Antibody Fv design against a pathogenicity island protein

The target is a pathogenicity island protein, or possibly one domain of it: MEFIGFADAQEFIKISGISEWHFEREVCANAEFRKTCMFRFGKGGKRYIEIEPALKFIKENILIRETDL

The starting Fv, with VH and VL each numbered sequentially: VH: QVQLQESGPGLVKPSETLSLTCTVSGGSIDGYFWSWIRQPPGKGLEWIGYIGYGDSQQYNPSLKSRVTISVDTAKNQFSLNLNSVTAADTAVYYCARSSDYDEDINIMLMYFPVWGQGTPVTVSS VL: DIVMTQSPLSLPVTPGEPASMSCRSSQSLVTSRGNNLLDWYLQKPGQSPQLLIYLASNLFSGVSDRFSGSGSGTNFTLKISRVEAEDVGVYYCMQDLQAPITFGPGTKVDIK

In silico complex, binder last:
């Protein structure tokens, strides 16, 4: 897998194809996403996203299948 | 409980850089989104941009080429720099806390529950 | 950009009477999850704006229940059930559906 490990927030936005606006508003707002997929070295530090679990979480819990709209 | 206070020069010459600082008290700057908003005399409100987590920022396209918003976590402050000002940049400048989220709908709402007092800035030749 | 308009731009009122004003957006403010990302602010003379209503109809903490918001999509209404002298100021609607965040031009409420 080319995307194993962690990316900082800006790199994850690029990887995911999700706009920064939606990433902040709908992904990071999700408490379970922050608990399971997003990490920091400490207060004031950069956000790091574990790539594979995060992409799975977004697909399963945040994005809506086009046919379900 | 969270309070915001703008500071900076009230008079700036054309073509120079406007620099303002917002000091946050009664709470931590970390974990929220922080905006600058301005209001020209007798006119409405214009959103300038936000910064969050030190790694997320967005600016109004009308100002994007001239504006930078930054955060100083150690001082619990965030700042506005607006380059190459003209008379059109004369306004009252407000800082605001812009993010809050609603756990029932899992969206980070970008409304402004807390504002500073506002600081008037005049650009005069 | 989403253009916000408000009507009326000037609203003379009599204390004790109800008041109503509207806000319209150039495109729907409804998210895919059914939420209307429309907020209302009051700016009293000489003061900073203060949040009144969020998500079109939710009263912000500490705001008088004389205020109510309604509407969906592109058309929204703010109502004051009984106007008080302290309600004088300019009322702005705001959308936060997409960047740039944009405000309406304001409805100025003033005593007749």
């Amino acid at each position: 897998m080319e995307f194993i490990g962690f990316a900082d927030a800006q790199e994850f936005i690029k990887i995911s194809g999700i706009s920064e606006w939606h990433f902040e508003r709908e992904v990071c707002a999700n408490a379970e996403f922050r608990k399971t997929c997003m990490f920091r070295f400490g207060k004031g530090g950069k956000r790091y996203i574990e790539i594979e679990p995060a992409l799975k979480f977004i697909k399963e819990n945040i994005l809506i299948r086009e046919t379900d709209l | 409980q969270v309070q915001l206070q703008e500071s900076g020069p009230g008079l700036v010459k054309p073509s120079e850089t406007l620099s303002l600082t917002c000091t946050v008290s009664g709470g931590s700057i970390d974990g929220y989104f922080w905006s600058w908003i301005r209001q020209p005399p007798g006119k409405g409100l214009e959103w300038i941009g936000y910064i969050g987590y030190g790694d997320s920022q967005q600016y109004n396209p009308s100002l994007k080429s001239r504006v930078t918003i930054s955060v100083d976590t150690a001082k619990n402050q965030f700042s506005l720099n607006l380059n190459s000002v003209t008379a059109a940049d004369t306004a009252v400048y407000y800082c605001a806390r812009s993010s809050d989220y609603d756990e029932d709908i899992n969206i980070m709402l970008m409304y402004f529950p807390v504002w500073g007092q506002g600081t008037p800035v005049t650009v005069s030749s | 950009d989403i253009v916000m308009t408000q009507s009326p731009l000037s609203l003379p009122v009599t204390p004790g009477e109800p008041a109503s004003m509207s806000c319209r957006s150039s495109q729907s403010l409804v998210t895919s999850r059914g939420n209307n990302l429309l907020d209302w602010y009051l700016q009293k003379p000489g003061q900073s704006p203060q949040l009144l209503i969020y998500l079109a109809s939710n009263l912000f903490s500490g705001v008088s229940d004389r205020f109510s918001g309604s509407g969906s999509g592109t058309n929204f209404t703010l109502k004051i059930s009984r106007v008080e002298a302290e309600d004088v100021g300019v009322y702005y609607c705001m959308q936060d559906l997409q960047a740039p965040i944009t405000f309406g031009p304001g409805t100025k409420v003033d005593i007749k």

All structures and outcomes here are computed predictions, and none has been tested by experiment.

Round 1. The substitution is VH F33V, in CDR-H1, where the phenylalanine ring rests against target E24. With valine in its place, affinity is predicted to fall. The variant has no reliable modelled position on the target, so its contacts are unknown. Valine is much shorter than phenylalanine and probably cannot cover the side chain of E24 as the ring does. The starting design remains the parent.

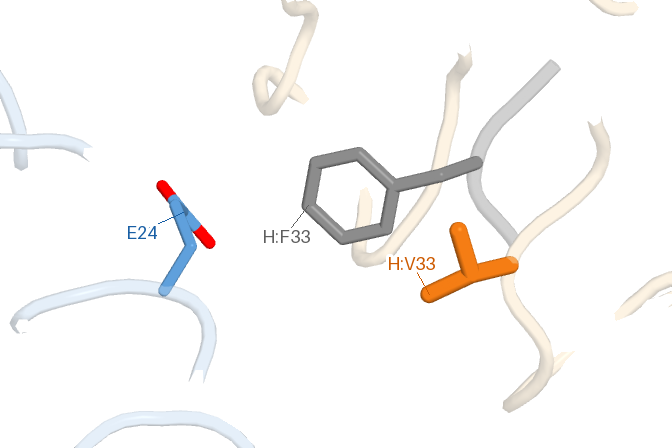
VH F33V beside target E24, with the old side chain in gray, the new one in orange and the target in blue. In every panel, a dashed line is a polar contact in that particular model; the discussion ignores those that don't recur across predictions.

Round 2. VH D30F in CDR-H1 is paired with VL D96Y in CDR-L3. VH D30 forms a salt bridge with target R40, while VL D96 forms one with target R25 and also hydrogen bonds to it through the backbone. Under these substitutions, predicted binding is worse, and the complex is too uncertain to read. Each replaces a negative charge facing an arginine with a neutral aromatic ring. Losing the salt bridges is a likely cause, though the cost cannot be divided between the two sites. Neither is kept.

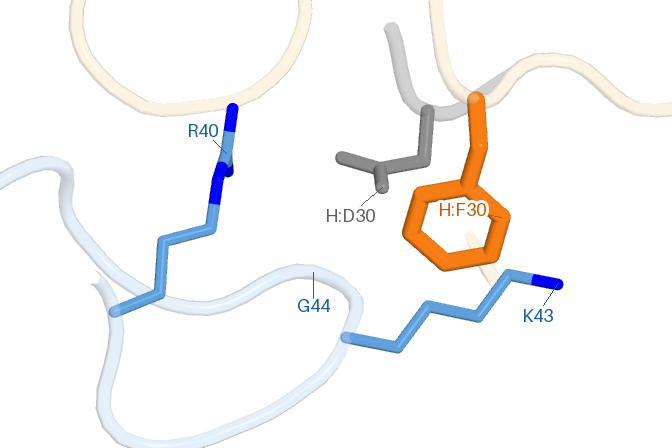
VH D30F with target R40, K43 and G44.

Round 3. This round combines VH Y101I and VH M110I in CDR-H3 with VL L37F in CDR-L1. VH Y101 lies against target R34, VH M110 lies against target W21, and VL L37 only grazes target R25. The computed verdict on binding is unfavorable. No dependable pose emerges, and with three side chains reshaped at once, this round alone cannot show which is responsible. The parent is unchanged.

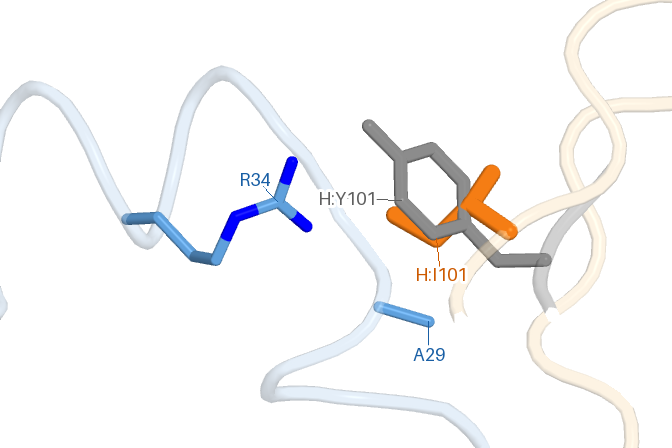
VH Y101I with target A29 and R34, the variant overlaid on the parent's pose.

Round 4. VH M108R in CDR-H3 comes with VL D96E and VL L97I in CDR-L3. VH M108 leans on target R25 and hydrogen bonds to it through the backbone, including a main-chain to main-chain bond. VL D96 holds the same arginine by a salt bridge and a backbone hydrogen bond, and the backbone of VL L97 bonds to target W21. The predicted effect on binding is favorable. The new residues make the same contacts as the old ones, so the contacts do not explain the gain. Glutamate keeps the charge with a longer reach, and arginine can lie along R25 much as methionine does, but no single substitution can take the credit. All three enter the parent.

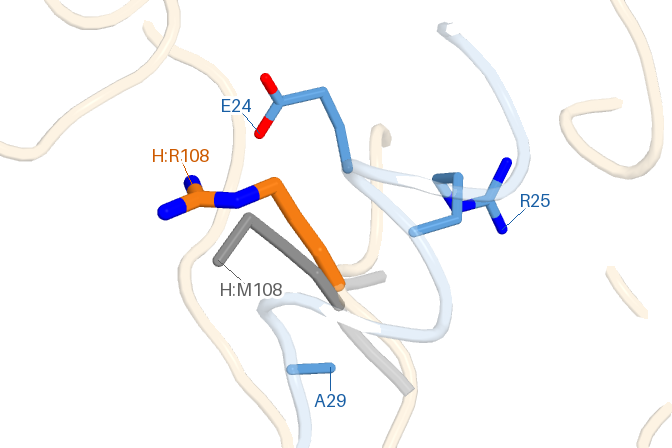
VH M108R with target E24, R25 and A29.

Round 5. VL L37F is tried alone, at the CDR-L1 leucine that just brushes target R25. Should the binder carry it, affinity is expected to fall. The variant cannot be placed on the target with confidence. Leucine contributes little direct contact, so the ring may instead disturb the loops that surround R25. This substitution could also account for the result of round 3, and it is dropped.

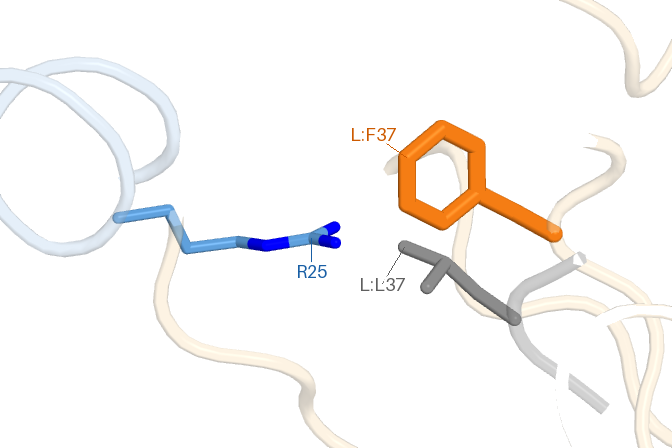
VL L37F near target R25.

Round 6. The substitutions are VH S56P in CDR-H2, VH N106K in CDR-H3 and VL L37M in CDR-L1. VH S56 hydrogen bonds to target E20 and E24 and sits against E24. VH N106 lightly touches target R25, E26, A29 and N30, and VL L37 skims R25. Under this set, modelled binding is worse, with no trustworthy pose. Proline has neither a hydroxyl nor a backbone NH to offer the glutamates, which makes VH S56P a plausible culprit. However, VL L37 has already proved sensitive to change, and the lysine is not tested separately. The parent stays.

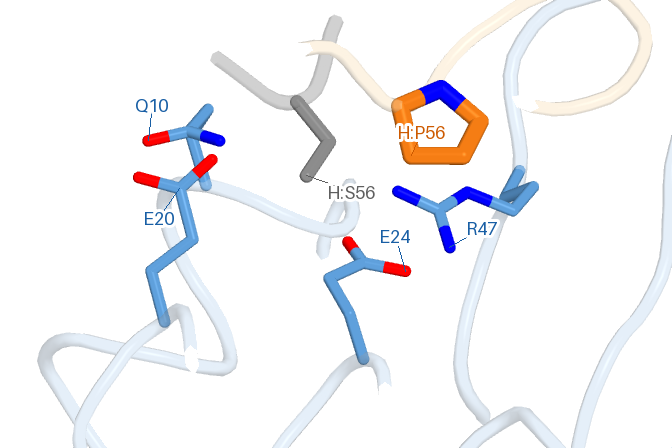
VH S56P with target Q10, E20, E24 and R47.

Round 7. VL R33K changes a CDR-L1 arginine that has no lasting contact with the target. The predicted verdict on binding is neutral. Lysine makes no steady contact either, and exchanging one long, positive side chain for another away from the interface would be expected to matter little. The parent keeps its arginine.

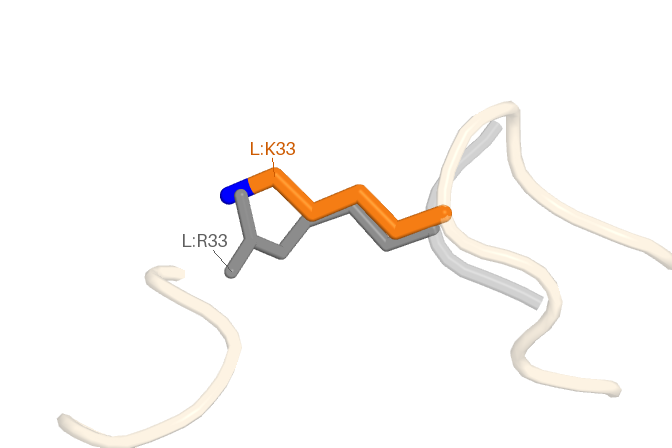
VL R33K, with no target residue close enough to be drawn.

Round 8. VH Y101I is tried alone. In the current parent, this CDR-H3 tyrosine lies against target C28, A29 and R34 and hydrogen bonds to the backbone of C28. The computed effect on binding is favorable. Isoleucine touches only A29, so the design improves while giving up contacts. One possible reason is that a compact, branched side chain lets CDR-H3 settle more comfortably than a ring does. The result also suggests that this substitution was not the problem in round 3, although the parent differed then. It is carried forward.

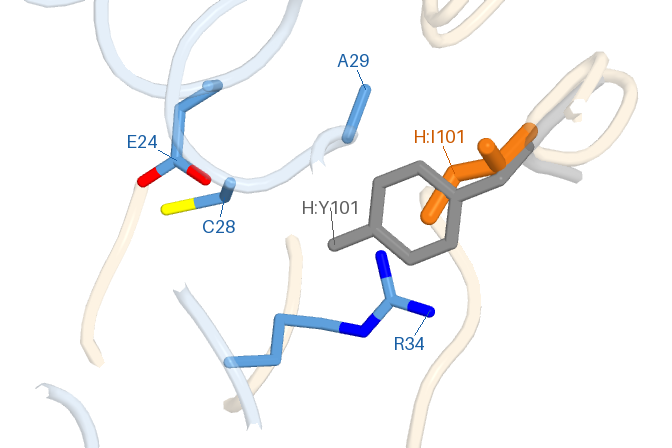
VH Y101I with target E24, C28, A29 and R34.

Round 9. VH D30N replaces the CDR-H1 aspartate that pairs with target R40. With this substitution, affinity is predicted to fall. Asparagine holds no steady contact with the target. It is almost the same size and shape as aspartate, so the missing negative charge is the likely cause, which also fits round 2. The aspartate stays.

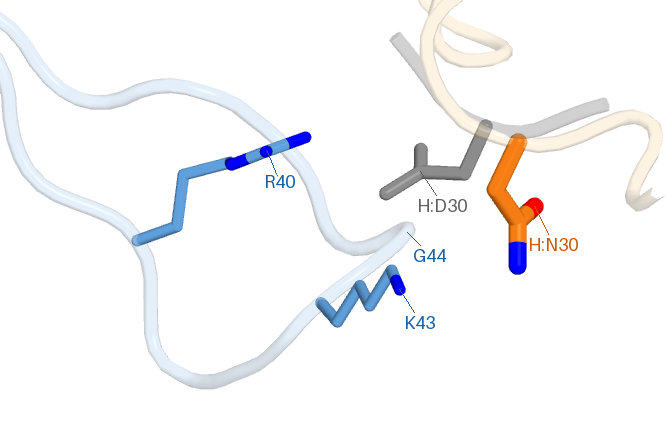
VH D30N with target R40, K43 and G44.

Round 10. VH Y50F in CDR-H2 is combined with VH I101F in CDR-H3. VH Y50 rests on target W21, and VH I101 on target A29. Under the pair, predicted binding is worse. VH F50 still meets W21, while VH F101 spreads across C28, A29 and R34, much as tyrosine did. A ring at VH 101 being less suitable would agree with round 8, but the loss of the hydroxyl at VH 50 may matter as well. Both are discarded.

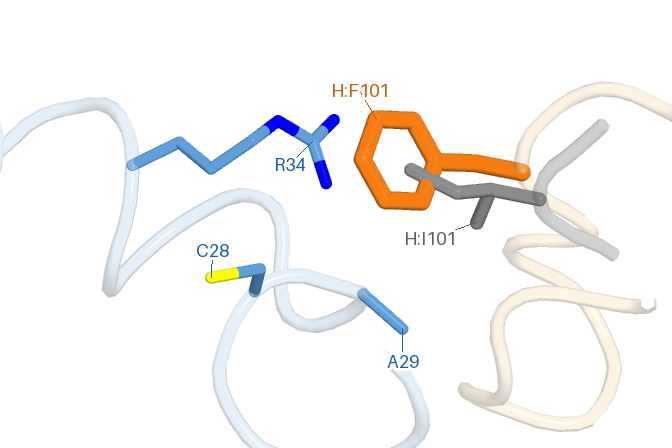
VH I101F with target C28, A29 and R34.

Round 11. VL A99P alters a CDR-L3 alanine that sits against target W21. The modelled verdict on binding is favorable. Proline keeps that contact, and elsewhere VH I107 now presses against target R25. A proline ring often fits well against tryptophan, and it also restricts the backbone, so it may both improve the fit and steady CDR-L3. The substitution joins the parent.

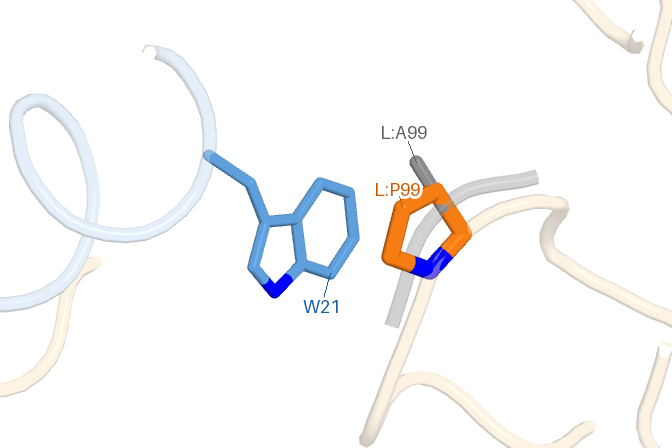
VL A99P against target W21.

Round 12. VH G52I in CDR-H2 comes with VH M110I in CDR-H3. VH G52 has no consistent target contact, and VH M110 now lies against target R25. The predicted effect on binding is favorable. VH I52 reaches target E24, and VH I110 touches both W21 and R25. Nearby, VH F33 gains contact with R25 and VH I107 with E26. There are apparent costs too: VH Q57 loses its backbone hydrogen bond to target E20, VH I101 leaves A29, and VH D55 comes close to the like-charged E24. Fuller nonpolar cover of the target helix probably outweighs these, though the two substitutions are not separated. Both are kept.

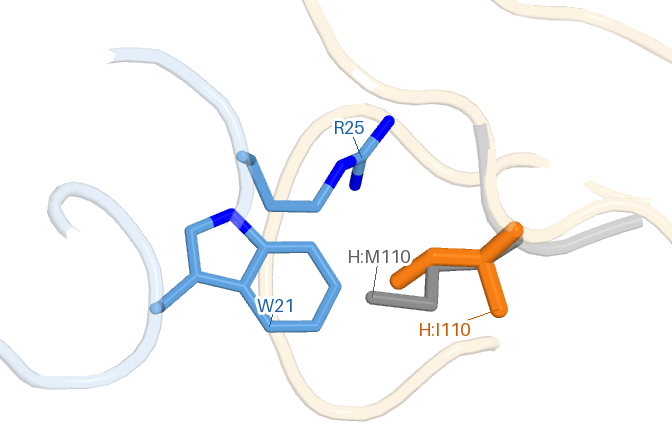
VH M110I with target W21 and R25.

Round 13. This round makes VH D30G, VH I52Q and VH N106L, one in each VH CDR. VH D30 has its salt bridge with target R40 and a hydrogen bond to the backbone of G44. VH I52 sits on target E24, and VH N106 is only in glancing contact with R25, E26 and A29. Should the binder carry all three, affinity is expected to fall sharply. No reliable pose is found. Glycine removes the charge that round 9 points to, and glutamine puts a polar group in place of a nonpolar contact. These may add up, while the leucine's part is unknown. None is kept.

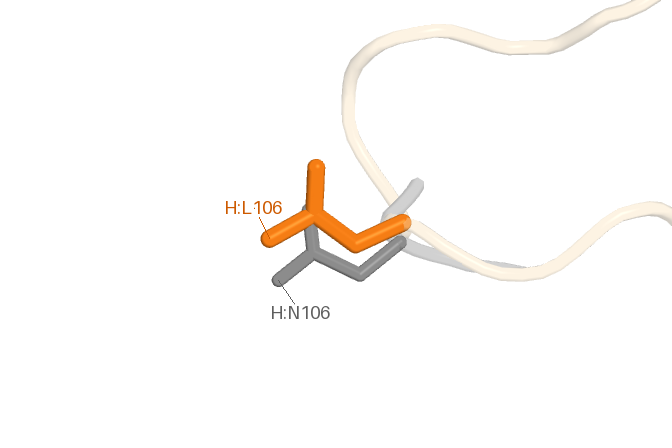
VH N106L, with no target residue near enough to be shown.

Round 14. VH Y53G removes a CDR-H2 tyrosine that lies against target R40 and R47. Under this substitution, computed binding is worse. Glycine is left with only a faint contact to R47. VH D55 no longer sits close to target E24, but any relief from that repulsion is evidently too small to compensate. An aromatic ring suits the flat, charged ends of arginines, and losing it probably leaves this patch uncovered. The tyrosine stays.

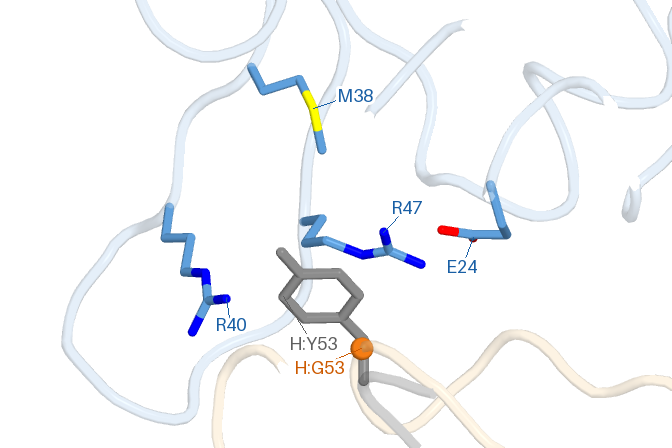
VH Y53G with target E24, M38, R40 and R47.

Round 15. VL V30L and VL L37F both fall in CDR-L1. VL V30 makes no steady target contact, and VL L37 is at the very edge of target R25. The predicted verdict on binding is strongly unfavorable, and the variant has no well-defined placement. Both side chains grow, which may crowd the loop. VL L37F is already harmful alone in round 5, and whether VL V30L adds to the harm is unclear. Neither is adopted.

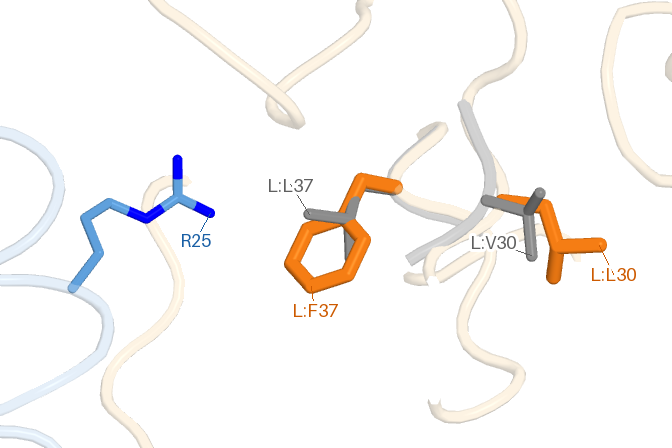
VL L37F and VL V30L with target R25, the variant overlaid on the parent's pose.

The best design is the parent from round 12. It carries VH G52I, Y101I, M108R and M110I, with VL D96E, L97I and A99P. It is predicted to bind far better than the starting design, although confidence in its modelled interface is only moderate.

Its sequence is: VH: QVQLQESGPGLVKPSETLSLTCTVSGGSIDGYFWSWIRQPPGKGLEWIGYIIYGDSQQYNPSLKSRVTISVDTAKNQFSLNLNSVTAADTAVYYCARSSDIDEDINIRLIYFPVWGQGTPVTVSS VL: DIVMTQSPLSLPVTPGEPASMSCRSSQSLVTSRGNNLLDWYLQKPGQSPQLLIYLASNLFSGVSDRFSGSGSGTNFTLKISRVEAEDVGVYYCMQEIQPPITFGPGTKVDIK

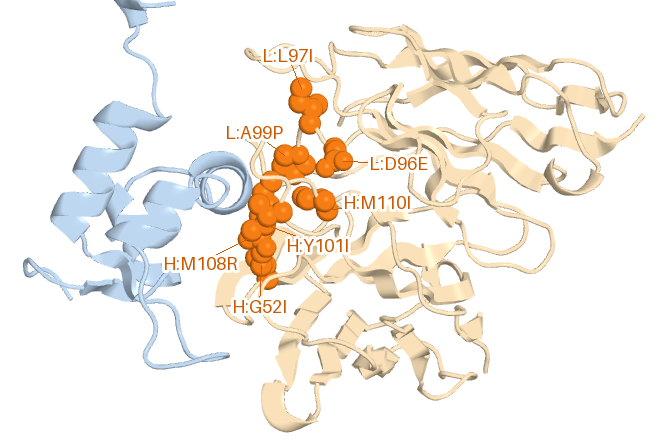
The final complex, with the target in pale blue, the binder in pale orange and the side chains that differ from the start as orange spheres.

For this target, the predictions favor a binder centered on the helical residues E20, W21, E24 and R25. Target W21 takes mostly rings and nonpolar side chains, including VH Y50, VH I110, VL P99 and VL I101. Target E20 and E24 take hydrogen bonds from hydroxyls, VH S56 for both and VH Y50 for E20, while VH F33 and I52 cover E24. Target R25 is held by the acid at VL 96, the backbone of VH R108 and the side chains around it, including VH I107 and I110.

Around this center, the predictions favor acids facing the target's arginines: VH D30 for R40, VH D55 for R47 and VH E103 for R34, of which only the first is tested directly. They also favor the VH Y53 ring against R40 and R47, and isoleucine over tyrosine at VH 101. They argue against neutralizing VH D30, shrinking VH F33 or Y53, and replacing VL L37 with phenylalanine, even though that leucine hardly meets the target.